The target is Cold shock protein 2, from bacteria.

Target sequence: MQTGTVNRFNKIKGYGFITADTDGKEVFVHFSQVQTQGYKELKEGQRVSYILEHGDRGEFATQVKVID

Starting antibody Fv, numbered sequentially along each chain: VH: QVHLVQSGAEVKKPGASVKVSCKASGYTFTYYNMHWVRQAPGQRLEWMGWIEPSSDKTRYSQKFQDRVTITRDTSASTAYMELSSLRSEDTAVYYCALSPNSYGQLNFRIWGQGTMVTVSS VL: DIVMTQSPDSLAVSLGERATINCKSSQNLLDSLFGINDLAWYQQKPGQPPKLLFYWADTRYSGVPDRFSGSGSGTDFTLTISSLQAEDVAVYYCHQALYSTQTFGGGTKVEIK

Backbone model:
């Protein structure tokens, strides 16, 4: 479980990036990984928790929850 | 800023091997995958393979997998590409290049200056 | 391996006019997990390494002038220069990284007419 801040989120394309608290690395997030019911977009500046996945095509966030 | 400096030009005979180095500075060496891409004179870019510096995981182009070895020395922030059994058609500029480790971003944002390798009898 | 076919091989365009470069992939470049087109565009000037222009087909890389645009999906992609400038004379390459062996197009040389 990691925490970070939404850098930006493209509502039309359904993806964005989280700036990780641990090291400032940008982590890809897709709207399908957002756990908040009925609220499938993220906004710049939102605080989130997530699980980091490591795949053959790079890292992405899963189980994303807003934690303000 | 991350930047890449490659070793100097090489002239080799057929059947020899060449090892090209690529030193990264301006750090986040472990945030990027290191790729090797070559370009023969007047020809298209040709991807050879990559190494993930944090894990030593490698992947090679099917064309080169029997002849190429990509390695790294993390303490020196340096990657290496060795190509064996050289032929004249291996004459090319060899580039190292970095792609982000973020999903779907296998795109080459930072390139070395290139290393000319000439293979001639 | 995935074949990337660019057209035309070379293109001569008057300053200030539109240049259009096409790239066709032998396989669909939409990734199955998130539906992202795994297509990038590079500019290469003589004696220099390539420079990234676009990734995900239409996402502009930092510092790329607004006159450049990328478009397309699946197998057919386009790089457009809306008003050609002298510094845009270069060879342009498309690139796919969806499949295990990454491949580049043959390049399109853009010149001033």

All structures and effects described here come from computer models, and none has been checked by experiment.

The first mutant combines H:Y31->F with L:T59->E and comes out ahead of the starting design in the prediction. (H: and L: mark the antibody's heavy and light chains; residues without a prefix belong to the target.) In CDR-H1, H:Y31 hydrogen-bonds to D23 and lies against D23 and K25. Phenylalanine gives up the hydrogen bonding but keeps the packing and extends it to G24. In CDR-L2, L:T59 only grazes K13 and Y15, whereas the longer, negatively charged glutamate forms a salt bridge with K13 and a hydrogen bond to Y15. These new polar contacts are a plausible source of the gain, although neither replacement is tested alone. Both are kept, and this mutant becomes the reference, the best design so far, on which further replacements are made.

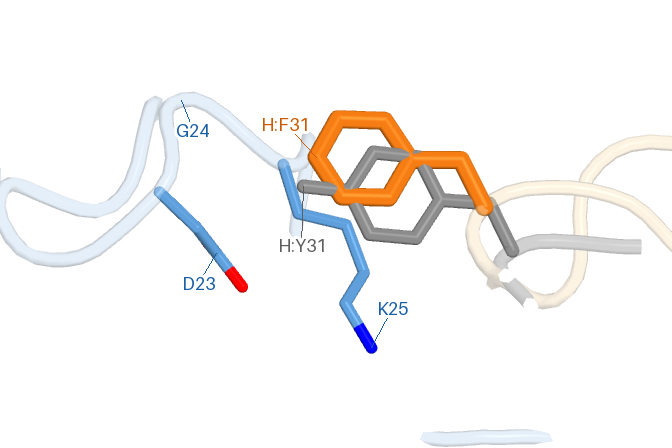
H:Y31->F beside D23, G24 and K25, with the old side chain in gray, the new one in orange and target residues in blue. In every panel, a dashed line is a polar contact in that particular model; a bond that most other predictions lack is treated as absent in the text.

H:Y103->N is predicted to diminish binding sharply. This CDR-H3 tyrosine rests against F28, R57, G58 and F60, while its backbone hydrogen-bonds to that of E59. With asparagine, the model finds no reliable binding arrangement. A small polar amide probably cannot cover the surface that an aromatic ring does.

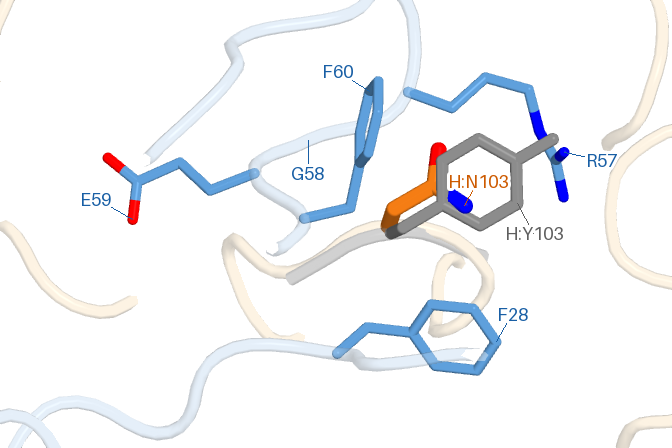
H:Y103->N with F28, R57, G58, E59 and F60.

With H:S102->F and H:G104->E together, the modelled interaction gets weaker. In the reference, these CDR-H3 residues both engage the target's main chain: H:S102 hydrogen-bonds to the backbone of F28, and H:G104 pairs backbone to backbone with R57. The mutant cannot be placed with confidence. Such close approaches may leave little room for large side chains, but either replacement could be responsible.

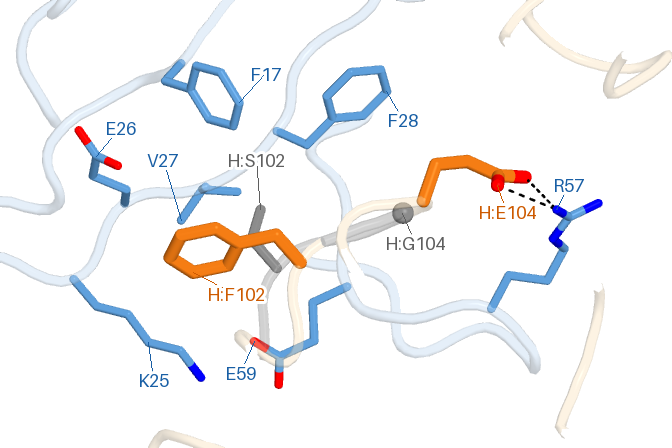
H:S102->F and H:G104->E with F17, K25, E26, V27, F28, R57 and E59.

A mutant carrying H:N101->R, H:S102->G and H:Y103->E falls far behind in the prediction. The original stretch hydrogen-bonds to the backbones of E59 and F28 and supplies the ring that lies on F28 and F60. No dependable complex emerges for the new sequence. Exchanging that ring for a carboxylate near E59 is a likely cost, and glycine may also loosen the loop.

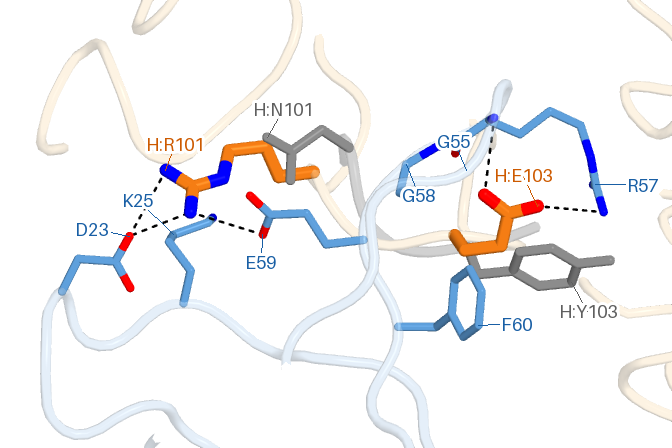
H:Y103->E and H:N101->R with D23, K25, G55, R57, G58, E59 and F60.

H:Y103->W is predicted to boost binding. Tryptophan keeps the tyrosine's contacts with F28, R57, G58 and F60, along with the backbone hydrogen bond to E59, and L:I36 in CDR-L1 now also reaches Y15. Since the partners at H:103 are unchanged, the benefit presumably comes from the broader indole ring covering them more fully. The tryptophan is carried into the new reference.

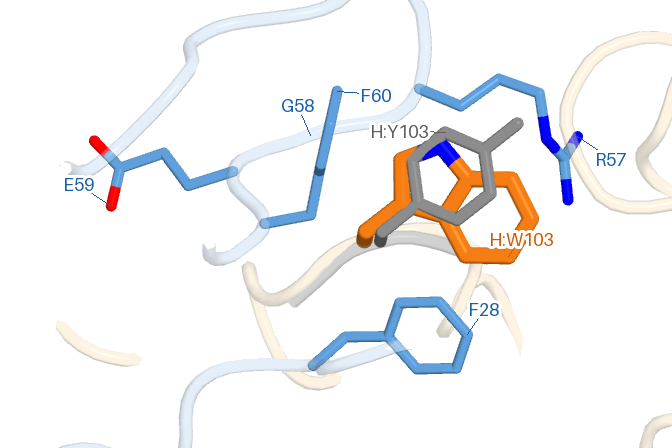
H:Y103->W with F28, R57, G58, E59 and F60.

The L:D31->V mutant is predicted to bind much more weakly. The CDR-L1 aspartate forms a salt bridge with R57, in a target loop, while valine makes no lasting contact. The change spreads: L:L33 and L:F34 leave F60, L:E59 loses its salt bridge to K13, and H:R109 comes close to the like-charged R8. This suggests that the aspartate's hold on R57 helps to position the whole antibody.

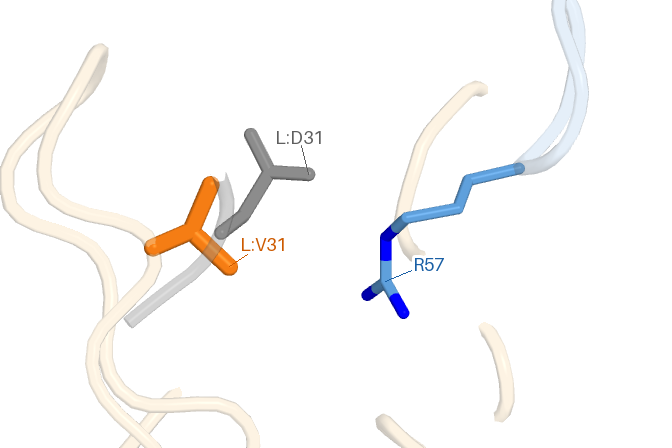
L:D31->V with R57.

Combining H:S102->T, L:F34->T and L:T101->P makes the modelled interaction far weaker. In the reference, H:S102 only brushes the target, L:T101 in CDR-L3 has no persistent contact, and L:F34 in CDR-L1 lies against F28, H30 and F60. The mutant's placement is uncertain. Removing a ring from that aromatic cluster is the most obvious suspect, though proline could also distort CDR-L3.

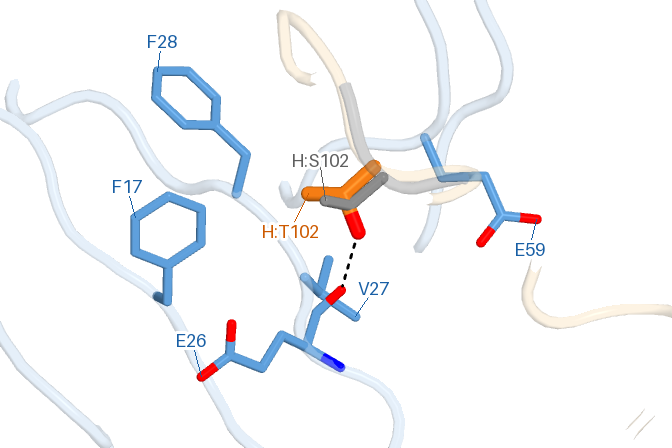
H:S102->T with F17, E26, V27, F28 and E59.

The combination of H:T28->I, H:S102->T and L:D38->M comes out ahead in the prediction. H:T102 packs against F17 and V27 on the target's strands and hydrogen-bonds to the backbone of E26, a fit that suits a side chain with both a methyl and a hydroxyl. In CDR-L1, L:M38 trades the aspartate's salt bridge with R57 for packing against the same arginine, and the backbone of L:L98 in CDR-L3 gains a hydrogen bond to it. H:28, in CDR-H1, makes no steady contact before or after. The credit cannot be divided, but threonine at H:102 is evidently compatible with a predicted gain, which casts more suspicion on the light-chain replacements in the previous mutant. All three replacements enter the reference.

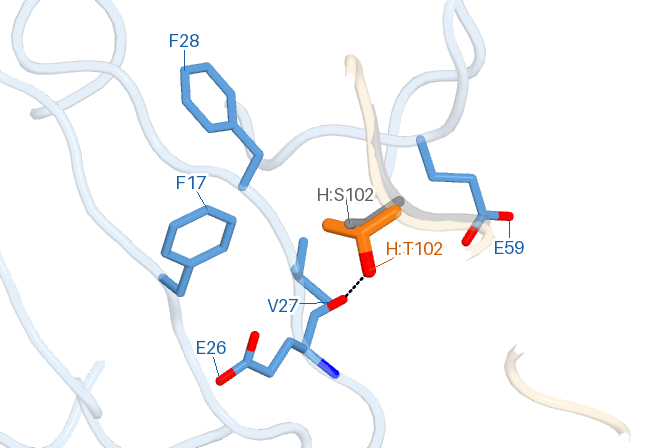
H:S102->T with F17, E26, V27, F28 and E59.

Together, H:N101->E, H:W103->E and L:I36->S are predicted to diminish binding greatly. H:N101 by now makes only a glancing contact with K25, but H:W103 covers the patch around F28 and F60, and L:I36 sits against Y15 and F28. The model gives no trustworthy complex. The likely reason is that hydrophobic cover is stripped from F28 while negative charge is added near E26 and E59.

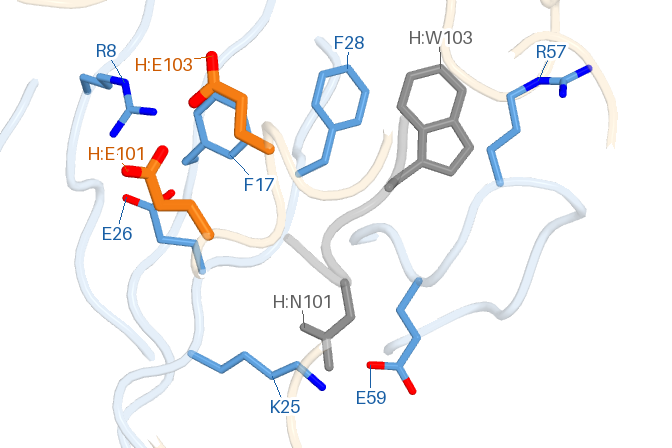
H:W103->E and H:N101->E, overlaid on the reference pose, with R8, F17, K25, E26, F28, R57 and E59.

L:F34->L with L:D58->E lands far behind the reference in the prediction. The original residues provide packing on F28, H30 and F60 and a CDR-L2 salt bridge to K13, and the mutant has no well-defined position on the target. Both replacements look conservative, yet leucine lacks a flat aromatic face and glutamate carries its charge farther out. Either difference could matter.

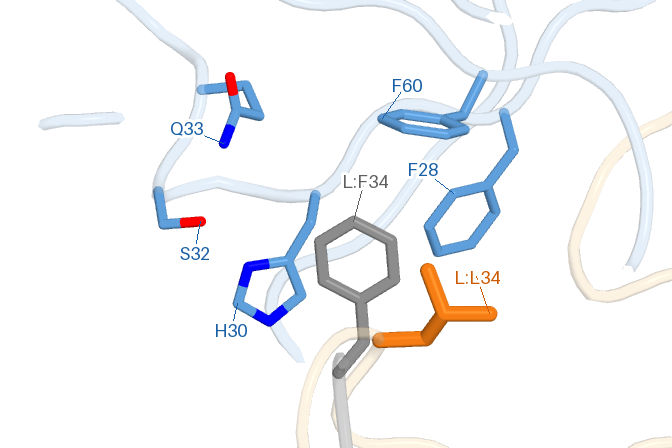
L:F34->L with F28, H30, S32, Q33 and F60.

The mutant with H:N101->M, H:G104->S and L:F34->V is predicted to bind far more weakly. It alters a marginal contact with K25, the glycine that pairs with the R57 backbone, and the ring next to H30. No convincing arrangement is found. Each mutant so far that removes L:F34 has fared badly, which hints that the ring is needed, though other replacements always accompany its loss.

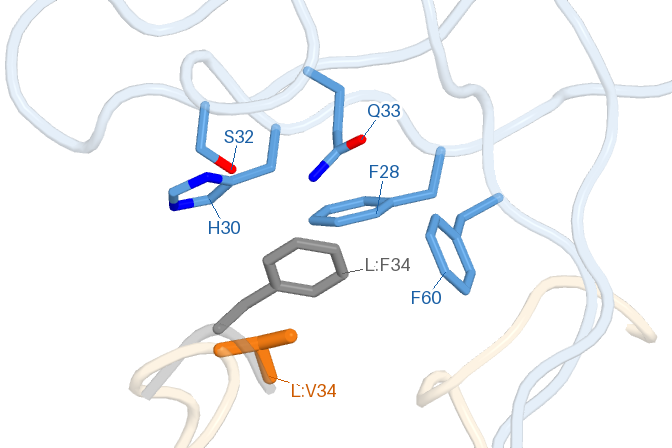
L:F34->V, overlaid on the reference pose, with F28, H30, S32, Q33 and F60.

With H:T102->L alone, the modelled interaction becomes much weaker. Leucine still packs against F17 and V27, and also against E26, but the hydrogen bond to the E26 backbone is gone. The site appears to prefer a compact side chain with a hydroxyl, and added hydrophobic bulk does not compensate.

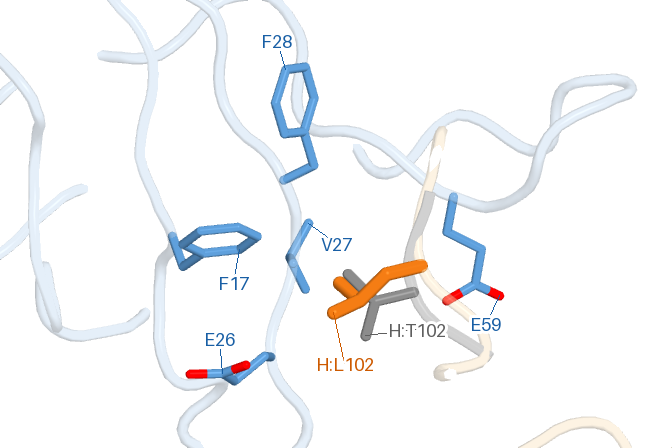
H:T102->L with F17, E26, V27, F28 and E59.

H:G104->Y, L:L33->N and L:W56->I together come out far behind in the prediction. The tyrosine reaches F28, but the backbone bond to R57 is lost. L:N33 gives up the leucine's contact with F60. In CDR-L2, where tryptophan spans Y15, F17 and F28, isoleucine touches only Y15. Packing also disappears between H:T102 and F17, L:F34 and F60, and L:M38 and R57. New contacts from H:Q105 to F17 and E26, and from L:Y55 to R8, apparently cannot offset these losses.

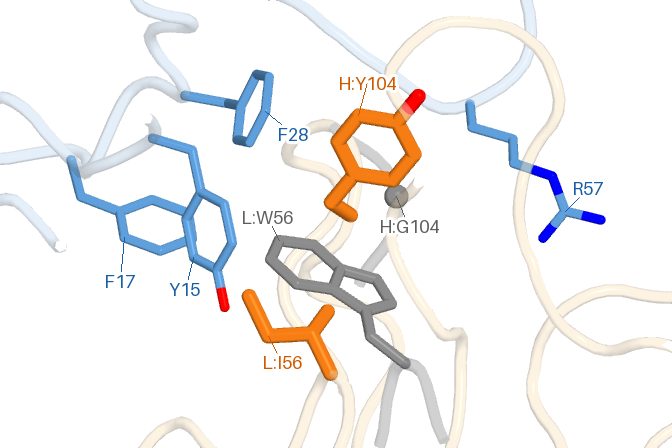
L:W56->I and H:G104->Y with Y15, F17, F28 and R57.

A large drop in binding is predicted for H:G104->I, L:D31->N and L:L33->M. In the reference, the first two positions hold R57 by its backbone and its charge, and the third contacts F60. The mutant yields no reliable complex. Asparagine keeps the shape of aspartate without the charge, so the result is consistent with the earlier valine, although crowding by isoleucine could also explain it.

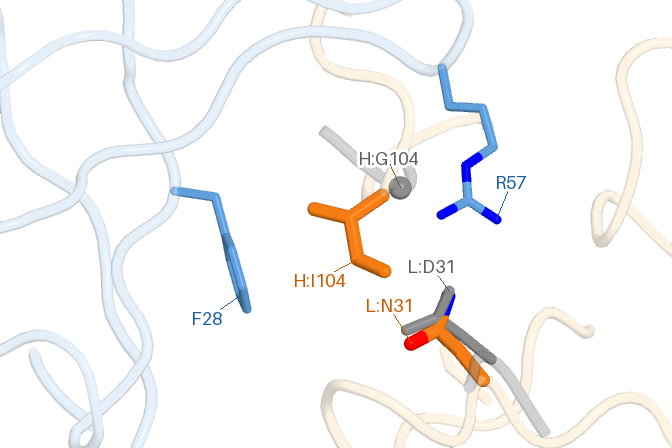
H:G104->I and L:D31->N with F28 and R57.

Restoring tyrosine with H:W103->Y makes the modelled interaction far weaker. Tyrosine touches the same F28, R57, G58 and F60, and even makes a backbone hydrogen bond to E59 that the current reference lacks. Elsewhere, L:M38 no longer packs against R57, nor L:E59 against Y15. These changes do not fully explain the size of the drop, but its direction agrees with the earlier preference for tryptophan.

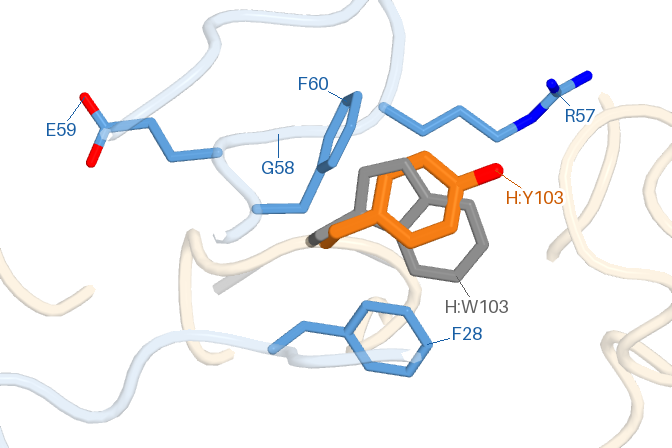
H:W103->Y with F28, R57, G58, E59 and F60.

The mutant bearing H:W103->N, L:W56->F and L:L98->Q is predicted to bind much more weakly. H:N103 still touches F28 and F60 but no longer packs against R57 or G58. L:F56 keeps the tryptophan's partners, and L:Q98 exchanges packing on R57 for additional hydrogen bonding. CDR-H3 gains hydrogen bonds to the backbones of F28 and E59, while H:T102 leaves F17, L:L33 leaves F60, and the salt bridge from L:E59 to K13 breaks. Extra hydrogen bonds seem a poor substitute for what is lost, and asparagine at H:103 has already proved costly on its own.

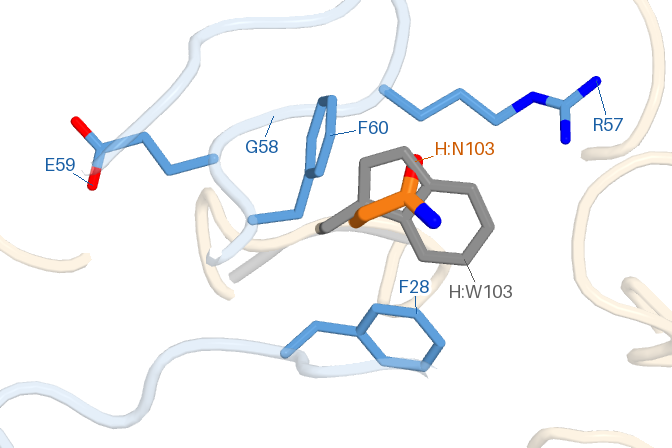
H:W103->N with F28, R57, G58, E59 and F60.

The best design overall is therefore the standing reference, which carries H:T28->I, H:Y31->F, H:S102->T, H:Y103->W, L:D38->M and L:T59->E. It comes out far ahead of the starting antibody in the prediction, with moderate confidence in its modelled interface.

Final sequence: VH: QVHLVQSGAEVKKPGASVKVSCKASGYIFTFYNMHWVRQAPGQRLEWMGWIEPSSDKTRYSQKFQDRVTITRDTSASTAYMELSSLRSEDTAVYYCALSPNTWGQLNFRIWGQGTMVTVSS VL: DIVMTQSPDSLAVSLGERATINCKSSQNLLDSLFGINMLAWYQQKPGQPPKLLFYWADERYSGVPDRFSGSGSGTDFTLTISSLQAEDVAVYYCHQALYSTQTFGGGTKVEIK

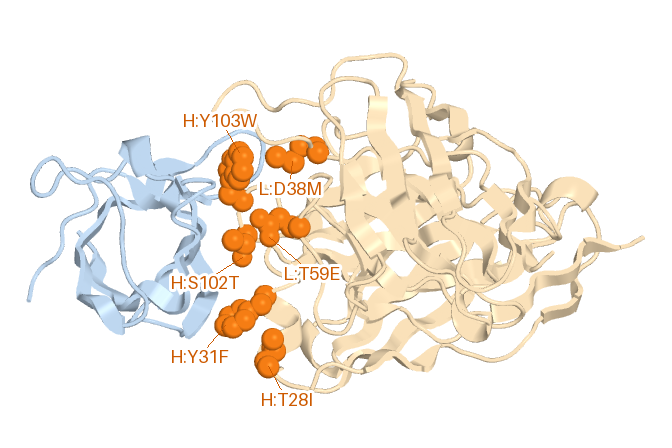
The final complex, with the target in pale blue, the antibody in pale orange and side chains that differ from the start as orange spheres.

The predictions favor a binder that covers the target's exposed aromatic residues, Y15, F17, F28, H30 and F60, and places acidic groups against the flanking R57 and K13. The clearest preferences, each supported by a replacement made alone, are for tryptophan at H:103, a small hydroxyl-bearing side chain such as threonine rather than leucine at H:102, and aspartate at L:31 opposite R57. Evidence from combined replacements also favors aromatic rings at L:34 and L:56, hydrophobic side chains at L:33 and L:36, glycine at H:104 against the R57 backbone, and acids at L:58 and L:59 near K13. Not every salt bridge appears essential, since methionine at L:38 can pack against R57 while L:D31 supplies the charge. The models disfavor shrinking the large rings or making them polar, adding bulk where CDR-H3 meets the target's backbone, and neutralizing L:D31.